# Nanobody design against a GIY-YIG domain-containing protein

Target, a GIY-YIG domain-containing protein from Bacteria candidate phyla: MKALIYILQFKKSGRFYVGSTTNLERRIRQHKRKHTATTNRFGDFDVVFTQEIESLERARWAEMKIKSWKRRDFIEKIIKDDKISFLEE

Starting nanobody, numbered sequentially along the chain: QVQLQESGGGLVQPGGSLRLSCAASGSIKRIYFMGWYRQAPGKQREQVATISSNGSTDYADSVKGRFTISRDNAKNTVYLQMNSLKPEDTAVYYCNAFVKLRSGRYTESWGQGTQVTVSS

Folding the sequences together gives this model.
């Protein structure tokens, strides 16, 4: 089953969140509920990137790889390019 | 910049059927999901059914086996077939879509709603 990698940007802090899912609607609703519970820290968010991935397993792997960078500038490049370059080899 | 045009609501007796339609139009680059939510008087809006771009469907427990969501990708249109309708299905039904615009911006859009009333 195809999955998605997505990136959120929180409006107040500007911080990014990287996630993966097979059901974007359900996941966005979960983030909105958690946003209400944790809003003091990060505020509301926008979706700023999505990319369809052929399987959830591969999406989870790519998510973990991106998170491991701990580099905001690498995430900004993904958003600017509108693609995750290492997935296109 | 996305418009959702709903149709198919109305008054029906318990056990009856209705089919809702919702067509998306505008500056759409890609639709990630479309679906239906409903809101009865005095209640919070709740998910009824959603269909994702990968064909995956999700249903509220209260409608499983009675409602079927389907999509015509060529027409950017989603349908909700509602069978075995019950009085508790009475609500305003809202079409919902999450899309990427041609500008690159992501947005969530809602229709104006169509009334479904199940009553003898």
């Amino acid at each position: 089953m195809k999955a998605l990698i997505y990136i959120l940007q929180f409006k107040k802090s500007g911080r990014f969140y990287v996630g993966s899912t097979t059901n974007l609607e359900r996941r966005i609703r979960q983030h909105k509920r958690k946003h209400t519970a944790t809003t003091n820290r990060f505020g509301d968010f926008d979706v700023v990137f999505t990319q369809e991935i052929e399987s959830l397993e591969r999406a989870r792997w790519a998510e973990m790889k991106i998170k491991s960078w701990k580099r905001r500038d690498f995430i900004e490049k993904i958003i600017k390019d509108d693609k995750i370059s290492f997935l296109e080899e | 910049q996305v418009q959702l045009q709903e149709s198919g609501g109305g008054l029906v007796q318990p056990g009856g059927s209705l089919r809702l339609s919702c067509a998306a139009s505008g500056s759409i680059k890609r639709i990630y999901f479309m679906g239906w939510y409903r809101q009865a008087p005095g209640k919070q809006r709740e998910q009824v059914a959603t269909i994702s771009s990968n064909g995956s469907t999700d249903y509220a427990d209260s409608v499983k086996g009675r409602f079927t969501i389907s999509r015509d990708n060529a027409k950017n249109t989603v349908y909700l077939q509602m069978n075995s309708l019950k009085p508790e299905d009475t609500a305003v039904y809202y079409c919902n879509a999450f899309v990427k615009l041609r500008s690159g911006r992501y947005t969530e859009s809602w229709g104006q709603g169509t009334q479904v009333t199940v009553s003898s």

All structures and binding effects described here are computed, not measured.

## 1. Y32N and S52G

The starting nanobody is the first baseline. Its CDR1 Tyr32 rests against target Leu4, Leu24 and Thr50 and hydrogen-bonds to the last, while its CDR2 Ser52 grazes target Asn23. The predicted result of Y32N with S52G is worse binding. The nanobody shifts, leaving Asn32 against target Glu25. Losing the contact with target Thr50 may matter, but either substitution could be responsible.

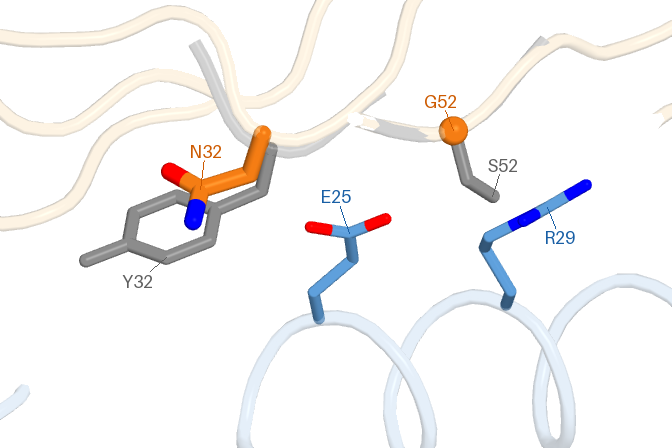
Y32N and S52G near target Glu25 and Arg29, with the old binder overlaid on the new pose (old side chains gray, new ones orange, target residues blue). Dashes in these pictures mark polar contacts in a single prediction; the description keeps to bonds found in a majority of the models.

## 2. Y32E

Y32E replaces the same tyrosine with an acidic residue. This mutant is predicted to bind more strongly and becomes the baseline. Glu32 keeps the contacts with target Leu24 and Thr50, including the hydrogen bond. Binder Lys29 gains a salt bridge to target Asp82, and binder Arg30 trades its salt bridge with target Glu52 for hydrogen bonds to target Thr50. The benefit may come from this rearrangement of CDR1.

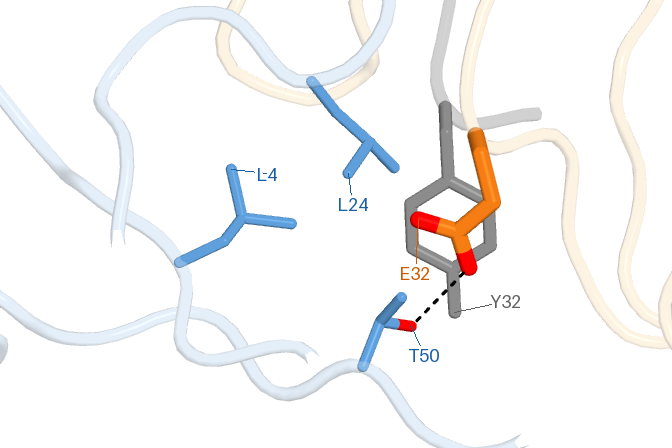
Y32E with target Leu4, Leu24 and Thr50.

## 3. S103K

S103K alters a CDR3 serine that has no stable contact with the target. Of the baseline and this mutant, the baseline is the better predicted binder by far. Lys103 forms a salt bridge with target Asp82, but in a different pose. Binder Lys29 and Lys100 already pair with that aspartate in the baseline, so another lysine may compete with them.

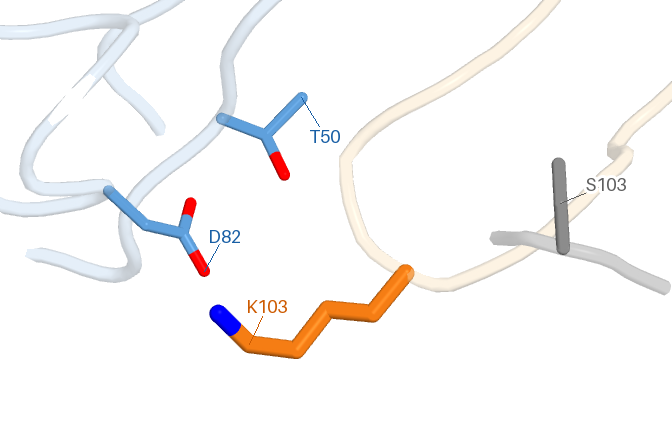
S103K near target Thr50 and Asp82, with the old binder overlaid on the new pose.

## 4. Y106I

Y106I replaces a CDR3 tyrosine that lies along the target strand from Val47 to Thr50 and hydrogen-bonds to the backbone and side chain of that threonine. Modelling suggests poorer binding. Ile106 loses those bonds and the contact with target Val48, although binder Lys100 now bonds to target Thr50. A branched side chain probably covers the strand less well than a flat ring.

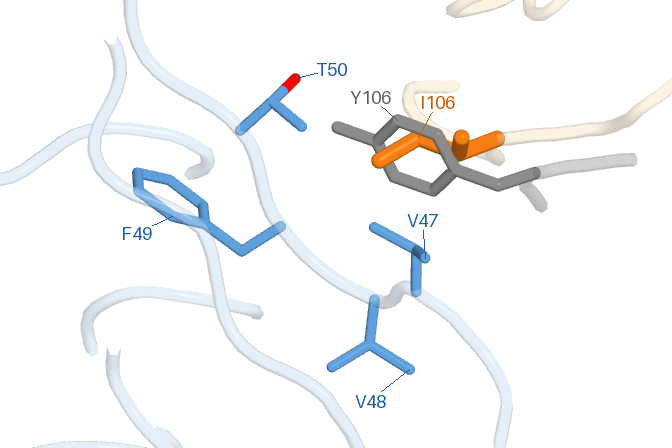
Y106I with target Val47, Val48, Phe49 and Thr50.

## 5. S56L and D58I

In CDR2, Ser56 brushes target Thr22, and Asp58 forms a salt bridge with target Arg26 while lying near the like-charged target Glu25. S56L with D58I appears unfavorable to predicted binding. Leu56 settles against target Asn23, which Ile58 only skims. The lost salt bridge plausibly outweighs any relief of repulsion, though neither substitution is tested alone.

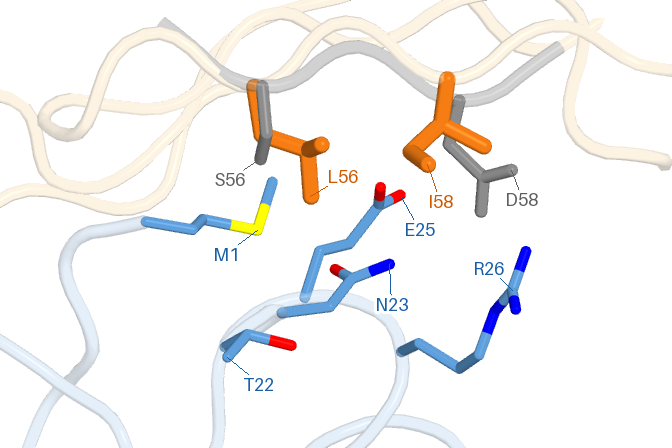
S56L and D58I with target Met1, Thr22, Asn23, Glu25 and Arg26.

## 6. F33L and F98W

CDR1 Phe33 contacts Leu24 and Glu25 on the target helix, and CDR3 Phe98 contacts target Ile28 and Val47. The model indicates that F33L with F98W greatly weakens the interface. No reliable pose emerges, so there are no new contacts to interpret. Losing one ring, enlarging the other, or both may spoil the fit at this largely hydrophobic patch.

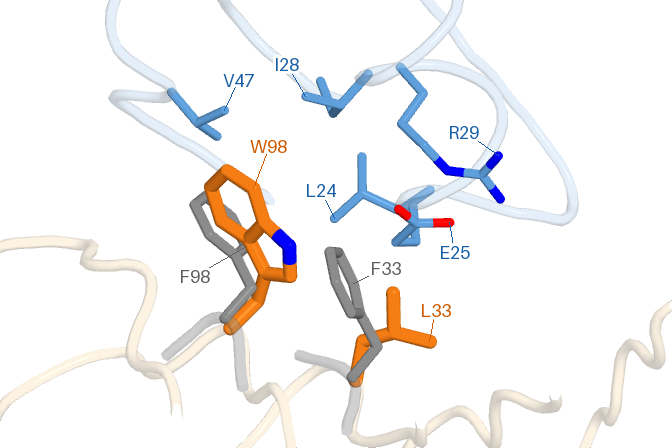
F33L and F98W with target Leu24, Glu25, Ile28, Arg29 and Val47.

## 7. R30H

R30H replaces the CDR1 arginine that hydrogen-bonds to the backbone and side chain of target Thr50. The prediction is essentially no change in binding, and the baseline stands. His30 makes no lasting contact, while binder Asp58 gains a hydrogen bond to target Asn23. The arginine's bonds seem dispensable, perhaps because binder Glu32 and Tyr106 also engage that threonine.

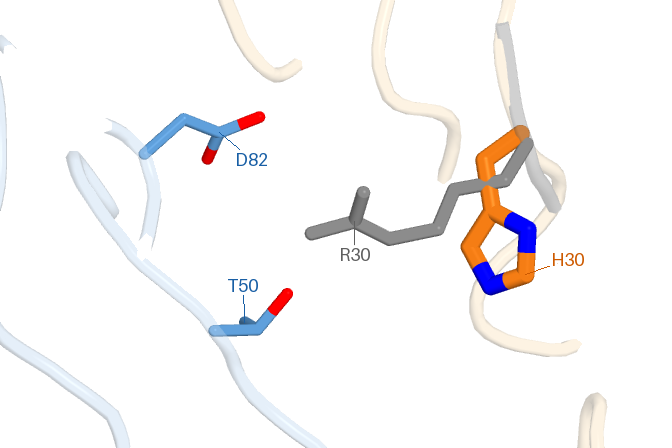
R30H with target Thr50 and Asp82.

## 8. E32K

E32K reverses the charge of the binder residue that touches target Leu24 and hydrogen-bonds to target Thr50. This mutant is predicted to be a much weaker binder than the baseline. The pose changes, and Lys32 lies against target Glu25. A positive charge may be poorly tolerated so near binder Lys29 and Arg30, or may be drawn toward the target's glutamate.

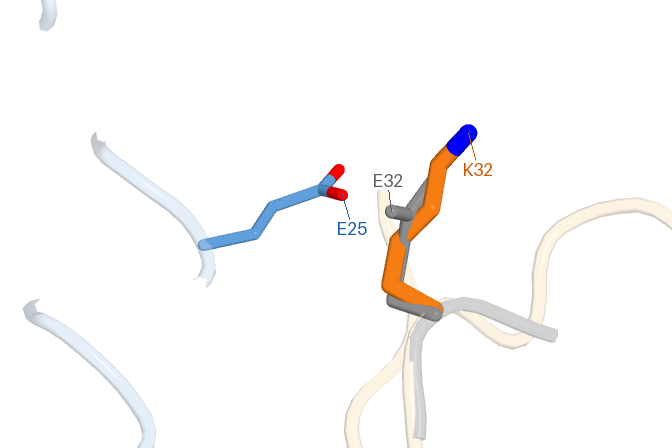
E32K near target Glu25, with the old binder overlaid on the new pose.

## 9. T50H and F98W

The binder's own Thr50, in CDR2, rests on target Glu25, and its Phe98 touches target Ile28 and Val47. Between the baseline and the mutant carrying T50H and F98W, the prediction heavily favors the baseline. The mutant cannot be placed with confidence. Both substitutions add bulk, so crowding is plausible. Trp98 is common to this mutant and mutant 6, which casts suspicion on it without isolating its effect.

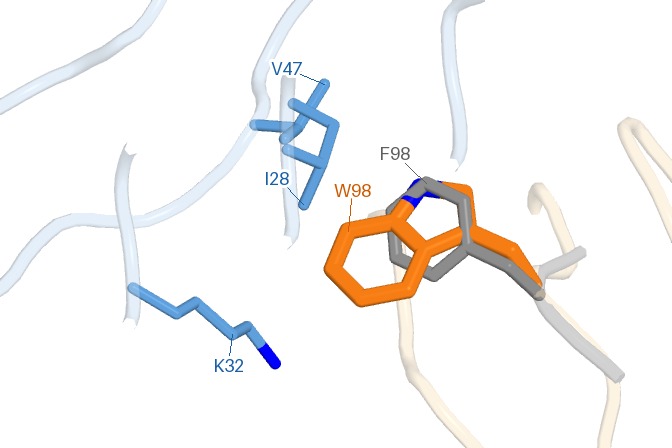
F98W with target Ile28, Lys32 and Val47.

## 10. E32D and N96D

E32D shortens the binder side chain that bonds to target Thr50, and N96D puts a charge on a CDR3 residue that hydrogen-bonds to target Arg29. The calculation points to far poorer binding. In an altered pose, Asp96 pairs with target Lys32, while Asp32 sits against the like-charged target Glu25. Aspartate may be too short to do the job of Glu32, but Asp96 could also drive the shift.

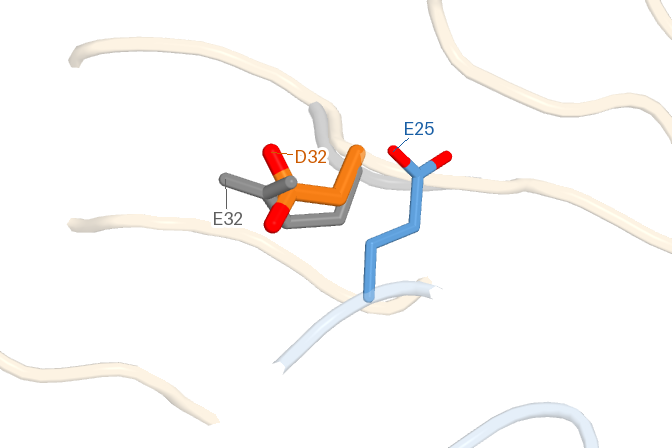
E32D near target Glu25, with the old binder overlaid on the new pose.

## 11. T50G and K100T

T50G removes the binder side chain that rests on target Glu25, and K100T replaces a CDR3 lysine paired with target Asp82. Together they appear highly unfavorable to predicted binding. The model finds no dependable pose. Giving up both a packing contact and a salt bridge may be too costly, although their shares cannot be separated.

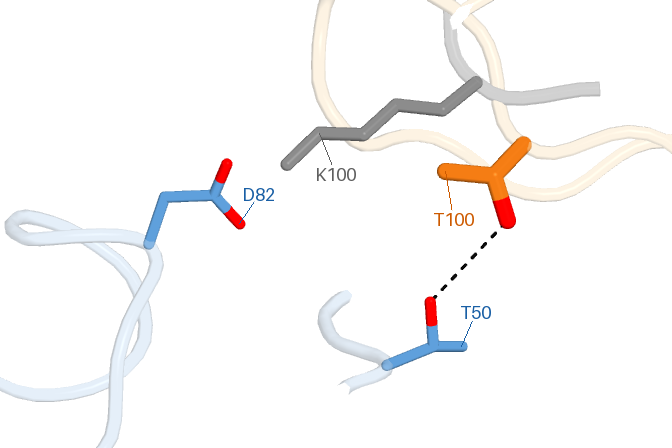
K100T with target Thr50 and Asp82.

## 12. F33Y and F98L

F33Y adds a hydroxyl to the binder ring lying on target Leu24 and Glu25, while F98L shrinks the residue touching target Ile28 and Val47. According to the model, the pair strengthens the interface, and this mutant becomes the baseline.

Tyr33 keeps the old contacts and extends to target Ile28, while Leu98 retains only target Val47. In CDR2, binder Thr50 and Ser52 gain hydrogen bonds to target Glu25 and Asn23, respectively, whereas binder Tyr37 and Asn96 lose theirs to target Arg29. The smaller leucine may let the tyrosine settle against the helix, but the gain can only be credited to the pair.

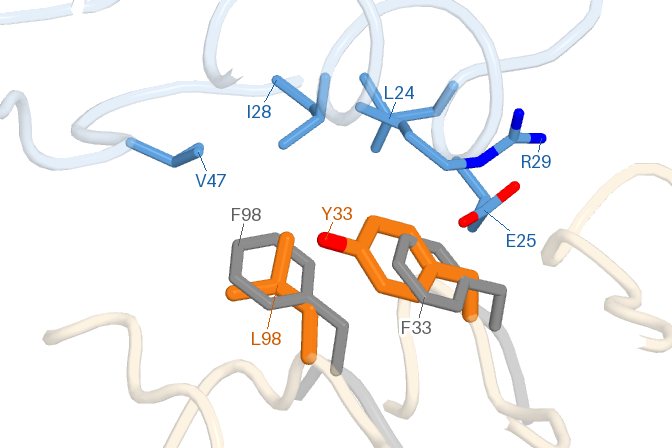
F33Y and F98L with target Leu24, Glu25, Ile28, Arg29 and Val47.

## 13. S56H and Y106I

Binder Ser56 now touches target Asn23 and hydrogen-bonds to the backbone of target Thr22, while binder Tyr106 still covers the strand. For S56H with Y106I, the forecast is worse binding. His56 bonds to target Asn23 instead, and Ile106 again loses target Val48 and the bonds to target Thr50. Since Y106I alone is unfavorable in mutant 4, it may explain much of the decline.

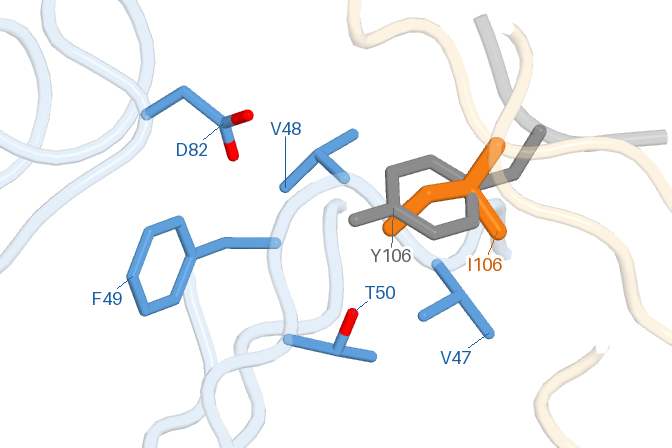
Y106I with target Val47, Val48, Phe49, Thr50 and Asp82.

## 14. Y33Q

Y33Q replaces the binder ring spanning target Leu24, Glu25 and Ile28 with a flexible polar side chain. The mutant is expected to bind far more weakly than the baseline. No trustworthy pose is obtained. The helix probably needs an aromatic partner here, a reading consistent with Phe33 and Tyr33 both fitting and with the result for Leu33 in mutant 6.

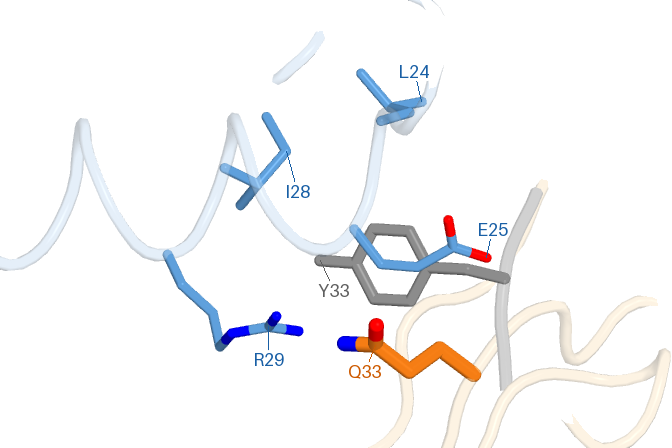
Y33Q with target Leu24, Glu25, Ile28 and Arg29.

## 15. T57S

T57S removes a methyl group from a CDR2 residue whose backbone hydrogen-bonds to target Asn23. Neither mutant nor baseline is clearly the better predicted binder, so the baseline is kept. Ser57 makes only a glancing contact with that asparagine, suggesting that the methyl group and the bond contribute little.

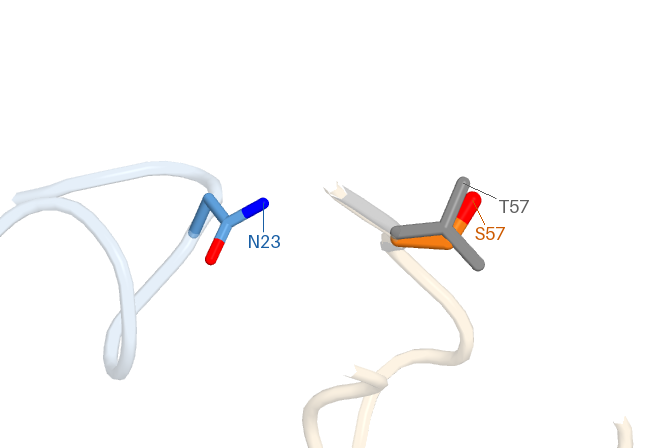
T57S with target Asn23.

## 16. Y106F

Y106F removes the hydroxyl from the binder tyrosine that covers the strand and bonds to target Thr50. The computation suggests roughly unchanged binding, and Tyr106 stays. Phe106 loses the hydrogen bonds but still contacts all of target Val47 to Thr50. Set beside Y106I, this implies that the ring's packing matters more than the hydrogen bonds.

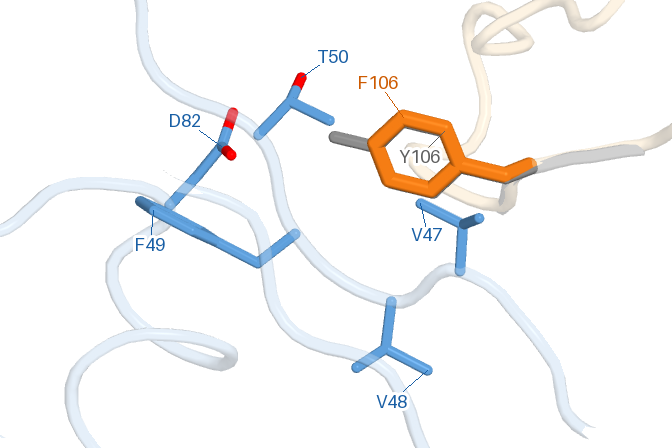
Y106F with target Val47, Val48, Phe49, Thr50 and Asp82.

## 17. N54Q and D58E

In CDR2, Asn54 hydrogen-bonds to the backbone of target Lys2 and Thr22, and Asp58 now forms salt bridges with target Arg26 and Arg29. Lengthening both, through N54Q and D58E, seems detrimental to predicted binding. Glu58 keeps the salt bridges, but Gln54 turns to target Glu52. Binder Ser52 also loses its hydrogen bonds, and binder Tyr33 leaves target Ile28. The longer side chains may push CDR2 out of its close fit.

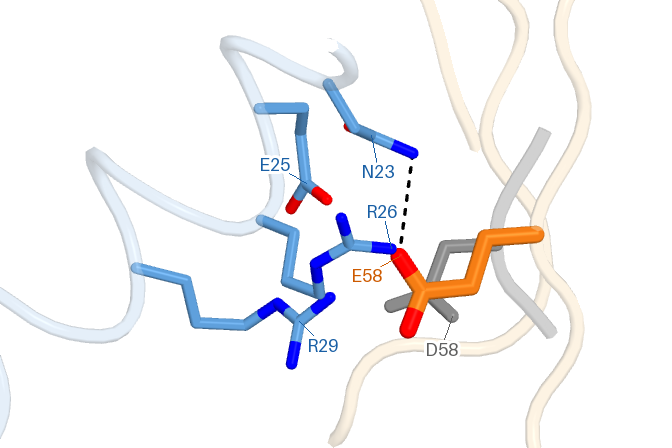
D58E with target Asn23, Glu25, Arg26 and Arg29.

## 18. R30Q and D58E

R30Q replaces the binder arginine bonded to target Thr50, and D58E again lengthens the aspartate paired with target Arg26 and Arg29. The model finds that the combination weakens the interface severely. The nanobody repositions, with Glu58 pairing with target Arg33 and Gln30 lacking a stable partner. The contacts do not explain so large a loss, since R30H is tolerated and Glu58 keeps its usual partners in mutant 17.

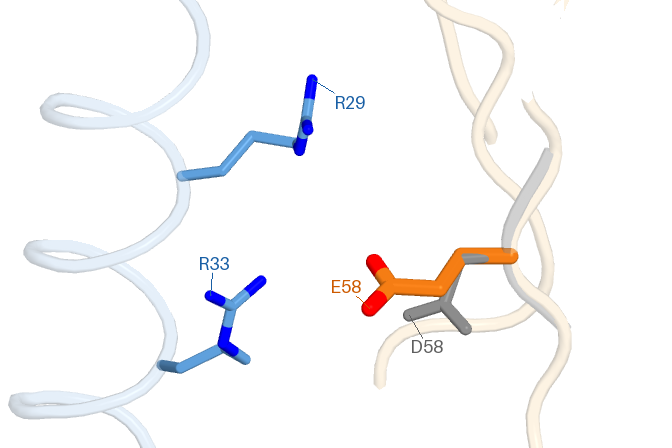
D58E near target Arg29 and Arg33, with the old binder overlaid on the new pose.

## What the predictions favor

The best design overall is mutant 12, which carries Y32E, F33Y and F98L. It has a confidently modelled interface and is predicted to bind far better than the starting nanobody.

Final sequence: QVQLQESGGGLVQPGGSLRLSCAASGSIKRIEYMGWYRQAPGKQREQVATISSNGSTDYADSVKGRFTISRDNAKNTVYLQMNSLKPEDTAVYYCNALVKLRSGRYTESWGQGTQVTVSS

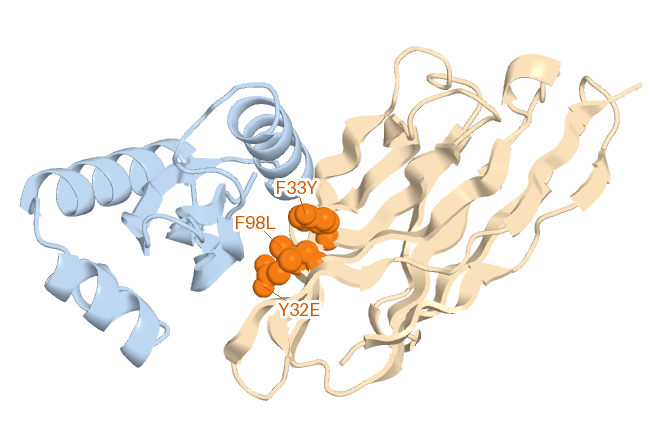
The final complex, with the target in pale blue, the binder in pale orange and side chains that differ from the start as orange spheres.

The predictions favor aromatic rings on two target surfaces. The helix face at Leu24, Glu25 and Ile28 takes a ring from binder position 33, with the best result from tyrosine alongside leucine at 98. The strand from Val47 to Thr50 takes tyrosine or phenylalanine from binder position 106. At binder position 32, glutamate is the preferred partner for target Thr50.

Polar contacts surround this packing. Binder Lys29 and Lys100 pair with target Asp82, binder Asp58 with target Arg26 and Arg29, and short CDR2 side chains at 50, 52, 54 and 56 hydrogen-bond around the start of the helix. Most of these are changed only in pairs or not at all, so their individual worth is uncertain. Binder positions 30 and 57 tolerate histidine and serine, respectively.

The predictions argue against lysine at binder positions 32 and 103, glutamine at 33 and isoleucine at 106. On the weaker evidence of double mutants, they also discourage asparagine or aspartate at 32, tryptophan at 98 and replacing Thr50 or Asp58 in the binder. A new salt bridge is no assurance of better predicted binding when it comes with a displaced pose.